The target is an S-protein homolog from Acereae: MMMRKRYTYATFLVILTFLNTFNTQNNFVEALFELERVVVRNALGPRNTMRIHCKSGNVDLGVQYLSDGESFDWKFTIGWRSMFWCQLNWDNDFRNEEIRVFDVDRQDHEFCRPICGWKIKQDGAYCFRDRDTHQGSMKLFHRLYAW

The starting design is a helical minibinder: MTKEEKENLSLFEIINIVDKSLDLLIKMRDLADDLDDNGYDELYERMSKLFEDFLDAYRNGEVLEKLEEYEKKYEELKKEVEEAEK

The predicted pose of the binder on its target:
Amino acid sequence: MMMRKRYTYATFLVILTFLNTFNTQNNFVEALFELERVVVRNALGPRNTMRIHCKSGNVDLGVQYLSDGESFDWKFTIGWRSMFWCQLNWDNDFRNEEIRVFDVDRQDHEFCRPICGWKIKQDGAYCFRDRDTHQGSMKLFHRLYAW
Amino acid sequence: MTKEEKENLSLFEIINIVDKSLDLLIKMRDLADDLDDNGYDELYERMSKLFEDFLDAYRNGEVLEKLEEYEKKYEELKKEVEEAEK
Repeated sequence: MMMRKRYTYATFLVILTFLNTFNTQNNFVEALFELERVVVRNALGPRNTMRIHCKSGNVDLGVQYLSDGESFDWKFTIGWRSMFWCQLNWDNDFRNEEIRVFDVDRQDHEFCRPICGWKIKQDGAYCFRDRDTHQGSMKLFHRLYAW
Repeated sequence: MTKEEKENLSLFEIINIVDKSLDLLIKMRDLADDLDDNGYDELYERMSKLFEDFLDAYRNGEVLEKLEEYEKKYEELKKEVEEAEK
């Protein structure tokens, strides 16, 4: 609770501080590359509408309804303990799942910056992983949660 | 974009370029993934490579001069995808 409130508040203050103190074009450009985005895509298949509700600490991003193929995304500045989780519901709420879509303690900021992408499928939640590890041919998305 | 033109960009123009770059990264990644799901392996590898190259450019702060080039490459490859799906 306190860390999430401070993260959201600190993120807002950090962004405002960057905007207020960075008057040079180069410093502002560097700050822009520190922004992170999470994208969650409904990949459940035709006629599957997903309700998604994402939160961090004291920040509530609100309820969204996604048709198959639609995405919900948001931007934030990474804090020292950033975490977002999402509640996912579909099939008239017979399916009810919860995932952490971003977590600094899981090092997500290192694996998927600047855009952490998720696909929600009937068998799990798939997350983008950075392929630049040079482990050969592999998929861009890996199932991190099975259900 | 030339180095001189980059030095003269307004902050609004820079924000727009960064936003467009993020959107292009999302489009490239999503289309590559769709190609993989549908068994278009050769087009998948080409779009994945394009995505990875532009992602590297983004991470290295190079999108101010590279966005237009990668927009063109994306649209050209997207046309090939559309023709393959006919």

The site combines a hydrophobic target helix (F28, V29, L32, F33) with strands and loops where nonpolar P114, I115, F128, L140 and F141 lie among mostly basic residues. The binder engages it mainly through helices 2 and 3. All structures and effects described here are computed, and none rests on measurement. Each variant derives from the best design so far, called the template.

## Variant 1

The binder is changed by D19->F + D34->F, replacing helix 2 aspartates that pair with target K75 and R41, respectively. The predicted result is impaired binding. F19 only grazes target L35 and F34 has no stable partner, so salt bridges appear to be traded for little packing.

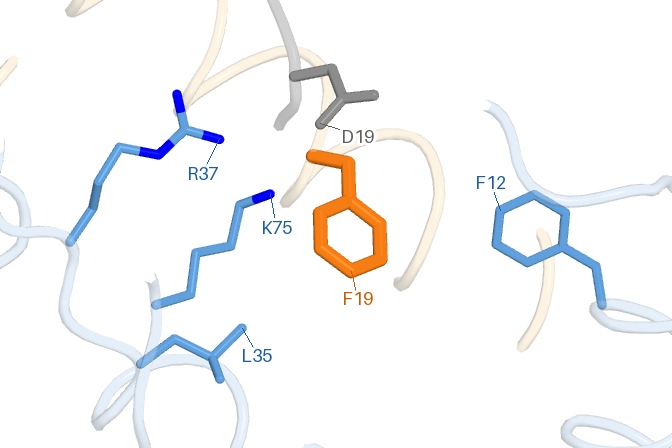
D19->F near target L35, R37 and K75, with the old side chain gray, the new one orange and target residues blue. These views use one predicted model apiece and draw its polar contacts as dashes; some don't hold up in repeat predictions, and the text doesn't count them.

## Variant 2

Binder L11 rests on target F28, while S48 skims target R131 and L140. If L11->P + S48->A is introduced, binding is predicted to improve, and this becomes the template. Both positions keep their contacts, and binder I14 gains target F28. Proline may suit the start of helix 2, and alanine may stabilize helix 3, but neither effect is isolated.

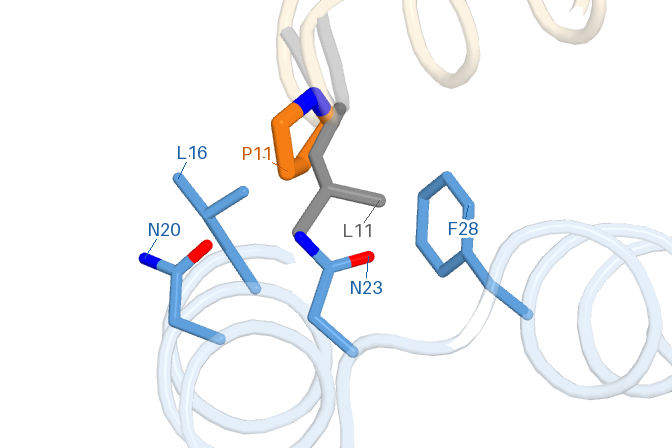
L11->P near target F28, with the old binder overlaid on the new pose.

## Variant 3

E52->Q + Y58->M alters a helix 3 glutamate paired with target R131 and a ring lying against target F33 and P114. For this variant, predicted affinity declines sharply. No reliable bound structure emerges, so loss of the charge and the aromatic packing is only a possible cause.

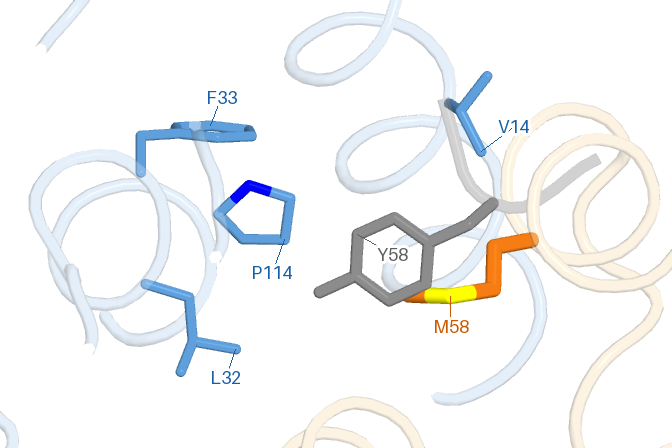
Y58->M near target L32, F33 and P114.

## Variant 4

E7->S + E52->Q combines the same glutamine with a change in helix 1, where E7 brushes target Q25. Engineered into the template, the pair loosens predicted binding. S7 packs against Q25, but target R131 loses its salt bridges to binder positions 45 and 52, a plausible cost. The milder decline suggests that Y58->M contributes to the previous result.

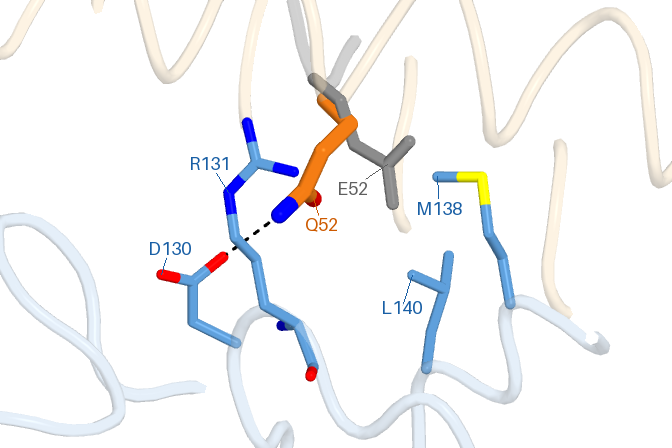
E52->Q near target D130 and R131.

## Variant 5

The binder is changed by Y44->W + R59->L. Y44 hydrogen-bonds to the target M138 backbone and touches L140; R59 bonds to the target R113 backbone and pairs with D130. Severe impairment is predicted. The binder cannot be placed with confidence, perhaps because polar anchors at both ends of helix 3 are altered together.

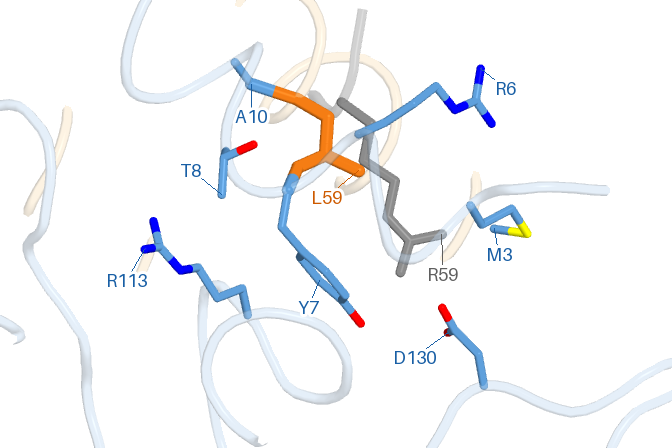
R59->L near target R113 and D130.

## Variant 6

Binder E7 scarcely reaches target Q25, whereas I26 nestles among target R4, R37, V39 and I115. If E7->Q + I26->F is introduced, binding is expected to weaken greatly. The bound arrangement is uncertain, though a phenyl ring may fit poorly in the space isoleucine occupies.

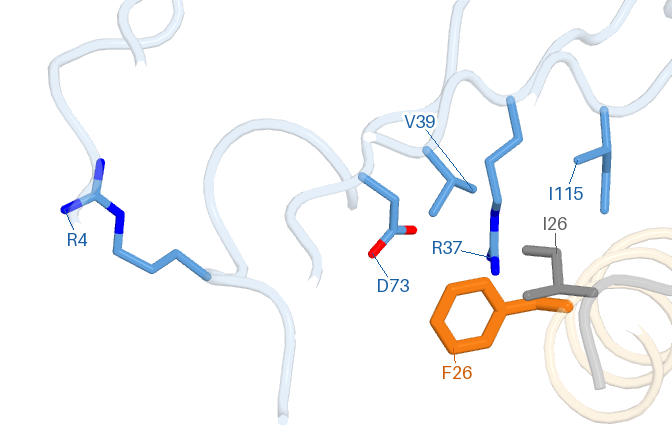
I26->F near target R4, R37, V39 and I115.

## Variant 7

D34->W + Y44->E replaces the partner of target R41 and the tyrosine on target M138 and L140. Computed affinity falls steeply. W34 makes no lasting contact, and E44 pairs with target R131 while binder E45 loses that bridge. The tyrosine's contacts thus seem to be surrendered without compensation.

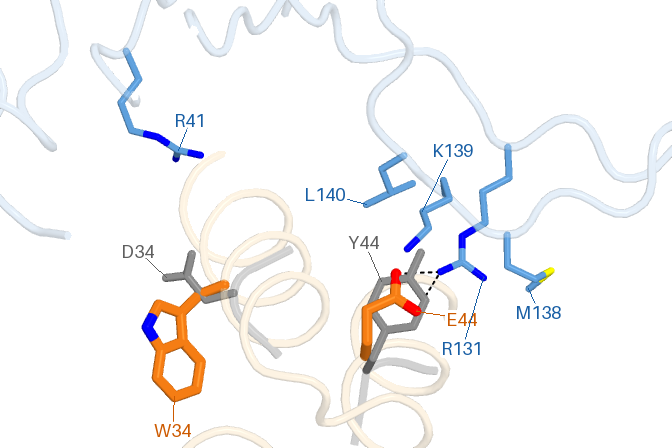
Y44->E + D34->W near target R41, R131, M138 and L140.

## Variant 8

I26->M + D33->E changes the isoleucine beside target V39 and an aspartate contacting target K119 and F141. In the template, these mutations greatly loosen modelled binding. M26 loses target R4, and E33 shifts its salt bridge from target K119 to R41. Binder R29 and F51 also lose contacts, suggesting that the longer side chains disturb the surrounding fit.

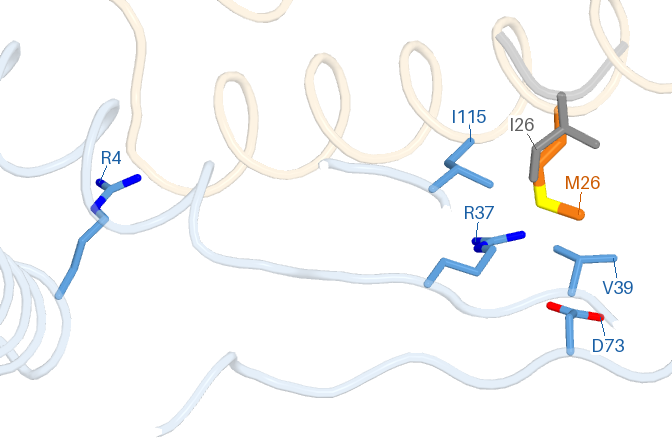
I26->M near target R4, R37, V39 and I115.

## Variant 9

The binder is changed by D23->E + E52->R, where D23 pairs with target R4, R6 and R37, and E52 with target R131. No net effect on binding is predicted, and the template stays. E23 keeps the same partners, while R52 pairs with target D130, possibly offsetting the bridges lost at R131.

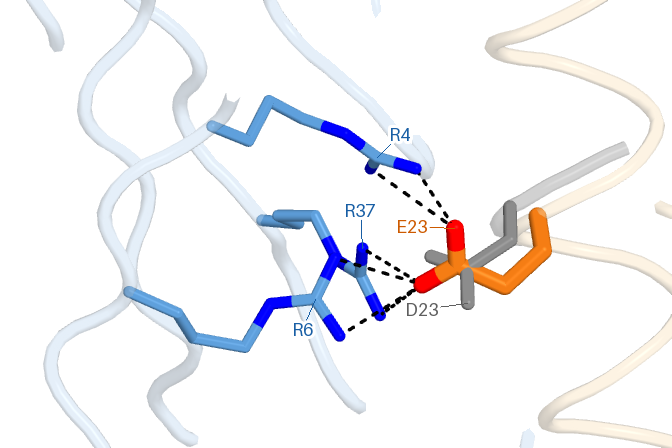
D23->E near target R4, R6 and R37.

## Variant 10

In helix 2, L22 contacts target R37, P114 and I115, while R29 bonds to the target I115 backbone and lies over F128 and F141. With L22->M + R29->M, binding is predicted to improve, giving a new template. M22 adds target E36, M29 retains the aromatic contacts, and binder D30 and A48 gain target R41 and L140, respectively. Methionine may suit this nonpolar patch better than arginine, although either mutation could supply the gain.

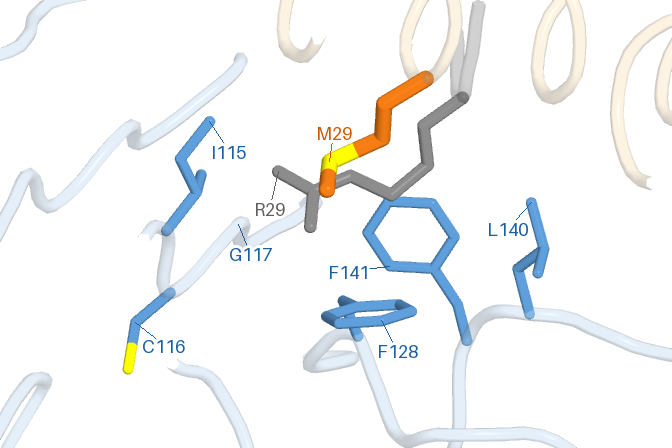
R29->M near target I115, F128 and F141.

## Variant 11

D34->L + L55->M replaces an aspartate bridging to target R41 and a helix 3 leucine on target F128. Predicted affinity holds steady, and neither mutation is kept. L34 finds no consistent partner, while M55 adds target P114. The D34 bridge therefore looks dispensable, or else is offset by the added packing.

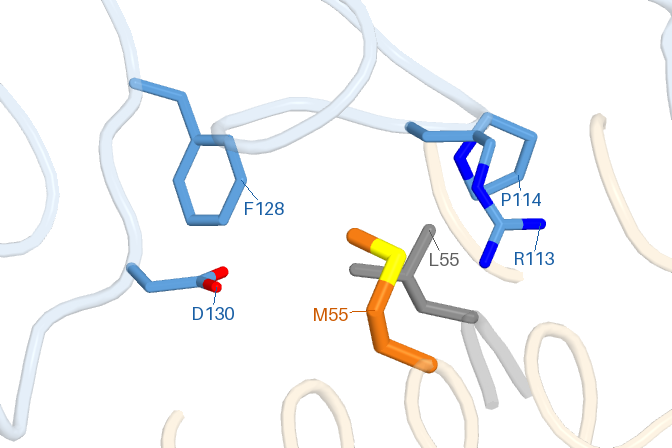
L55->M near target P114 and F128.

## Variant 12

M22->L + I26->V shortens neighboring helix 2 side chains that both touch target R37 and I115. Built into the template, the pair loosens predicted binding. Neither residue now reaches R37, and position 22 also loses target E36, so less complete packing is the likely cause.

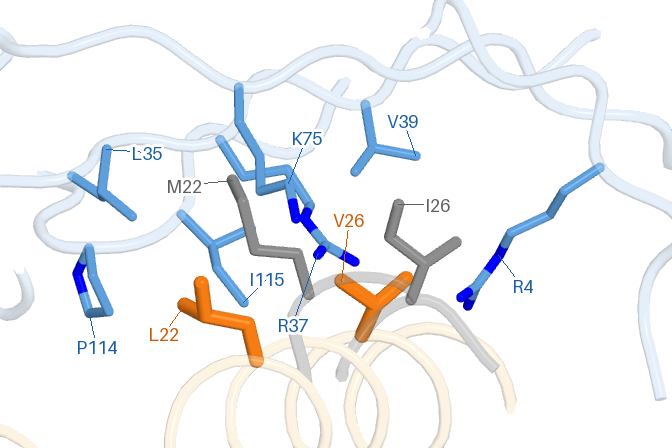
M22->L + I26->V near target R37, V39, P114 and I115.

## Variant 13

The binder is changed by Y44->R + R59->P. Y44 bonds to the target backbone at M138 and L140, and R59 engages target R113 and D130. What follows in the prediction is major impairment. R44 keeps the M138 bond, but P59 loses hold of the target and may also distort helix 3.

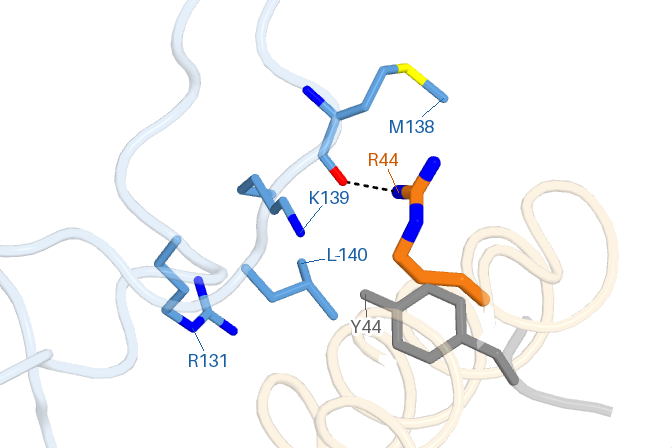
Y44->R near target R131, M138 and L140.

## Variant 14

Binder I15 lies against target F28 and L32, and L55 against target F128. If I15->K + L55->K is introduced, predicted binding stays about the same, and the template is retained. K15 keeps only L32, while K55 pairs with target D130. The new salt bridge may balance the lost packing.

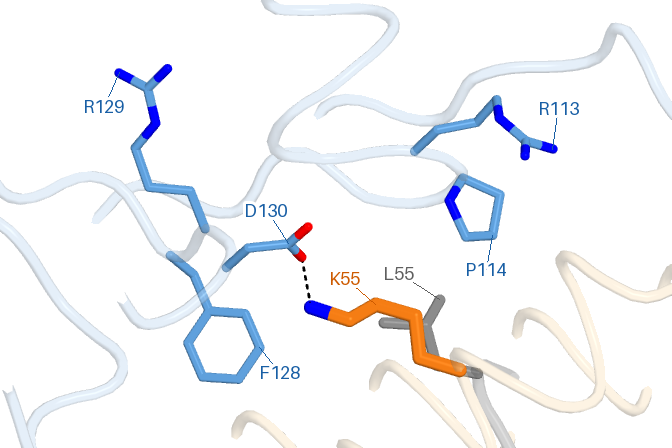
L55->K near target F128 and D130.

## Variant 15

L25->E + D37->Q alters a leucine on target P114 and I115 and an aspartate paired with target K119 and K121. For this variant, modelled affinity drops markedly. E25 holds a charge against the same nonpolar surface, and Q37 hardly reaches the lysines. Both changes are plausibly costly.

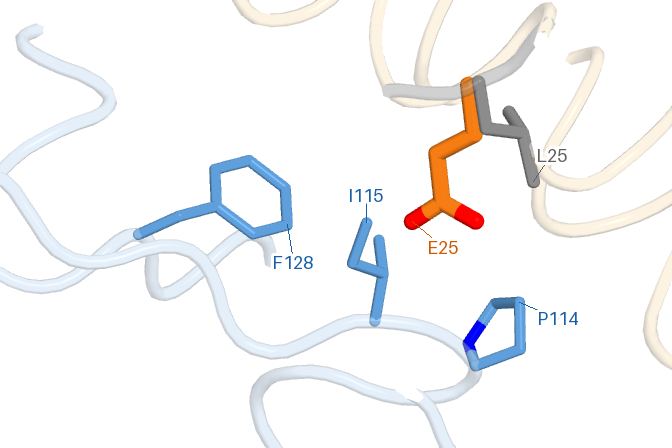
L25->E near target P114, I115 and F128.

## Variant 16

I15->E + D30->I replaces the isoleucine on target F28 and L32 and an aspartate paired with target R41. Engineered into the template, the pair tightens predicted binding and is carried forward. E15 still touches L32, I30 packs along R41, and binder M29 and L55 gain target G117 and P114, respectively. Other packing on target I115 is lost, so the contacts do not clearly explain the gain.

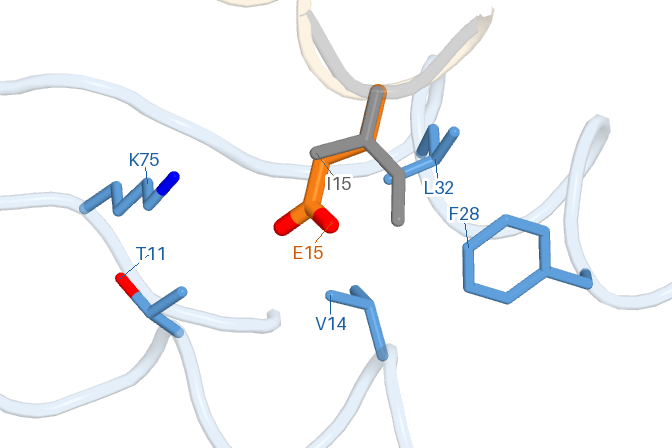
I15->E near target F28, L32 and K75, with the old binder overlaid on the new pose.

## Variant 17

The binder is changed by D34->E + G61->E, where D34 pairs with target R41 and G61, in a loop, just reaches target F33. No net effect is predicted, so the template stands. E34 largely releases R41 while E61 settles against F33, changes that may cancel.

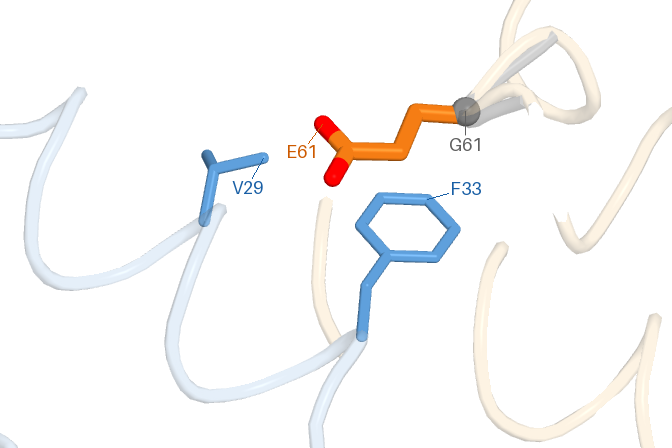
G61->E near target V29 and F33.

## Final design and target preferences

The best design is variant 16, which carries L11->P + I15->E + L22->M + R29->M + D30->I + S48->A and is predicted to bind far better than the start: MTKEEKENLSPFEIENIVDKSMDLLIKMMILADDLDDNGYDELYERMAKLFEDFLDAYRNGEVLEKLEEYEKKYEELKKEVEEAEK

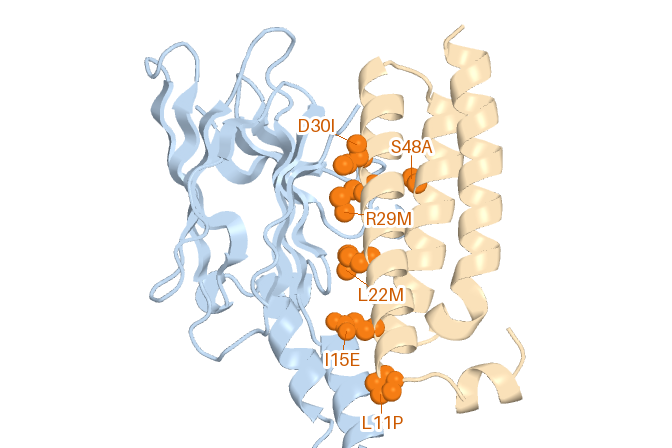
The final complex, with the target pale blue, the binder pale orange and side chains that differ from the start as orange spheres.

Because mutations come in pairs, preferences at single positions are inferences. The predictions favor a nonpolar center, with binder M22, I26, M29, F51 and L55 covering target V39, P114, I115, F128 and F141. Binder P11, I14, V18, Y58 and V63 extend this packing along the target helix.

Around that center, they favor acidic binder residues at 19, 23, 33 and 37 facing target lysines and arginines, a charged residue at 52, and Y44 and R59 bonding to the target backbone. Binder positions 15, 34, 55 and 61 tolerate some change. The predictions argue against replacing I26, Y44, Y58 or R59, placing an acid at 25, lengthening D33, or exchanging peripheral salt bridges for aromatic rings that have little to pack against.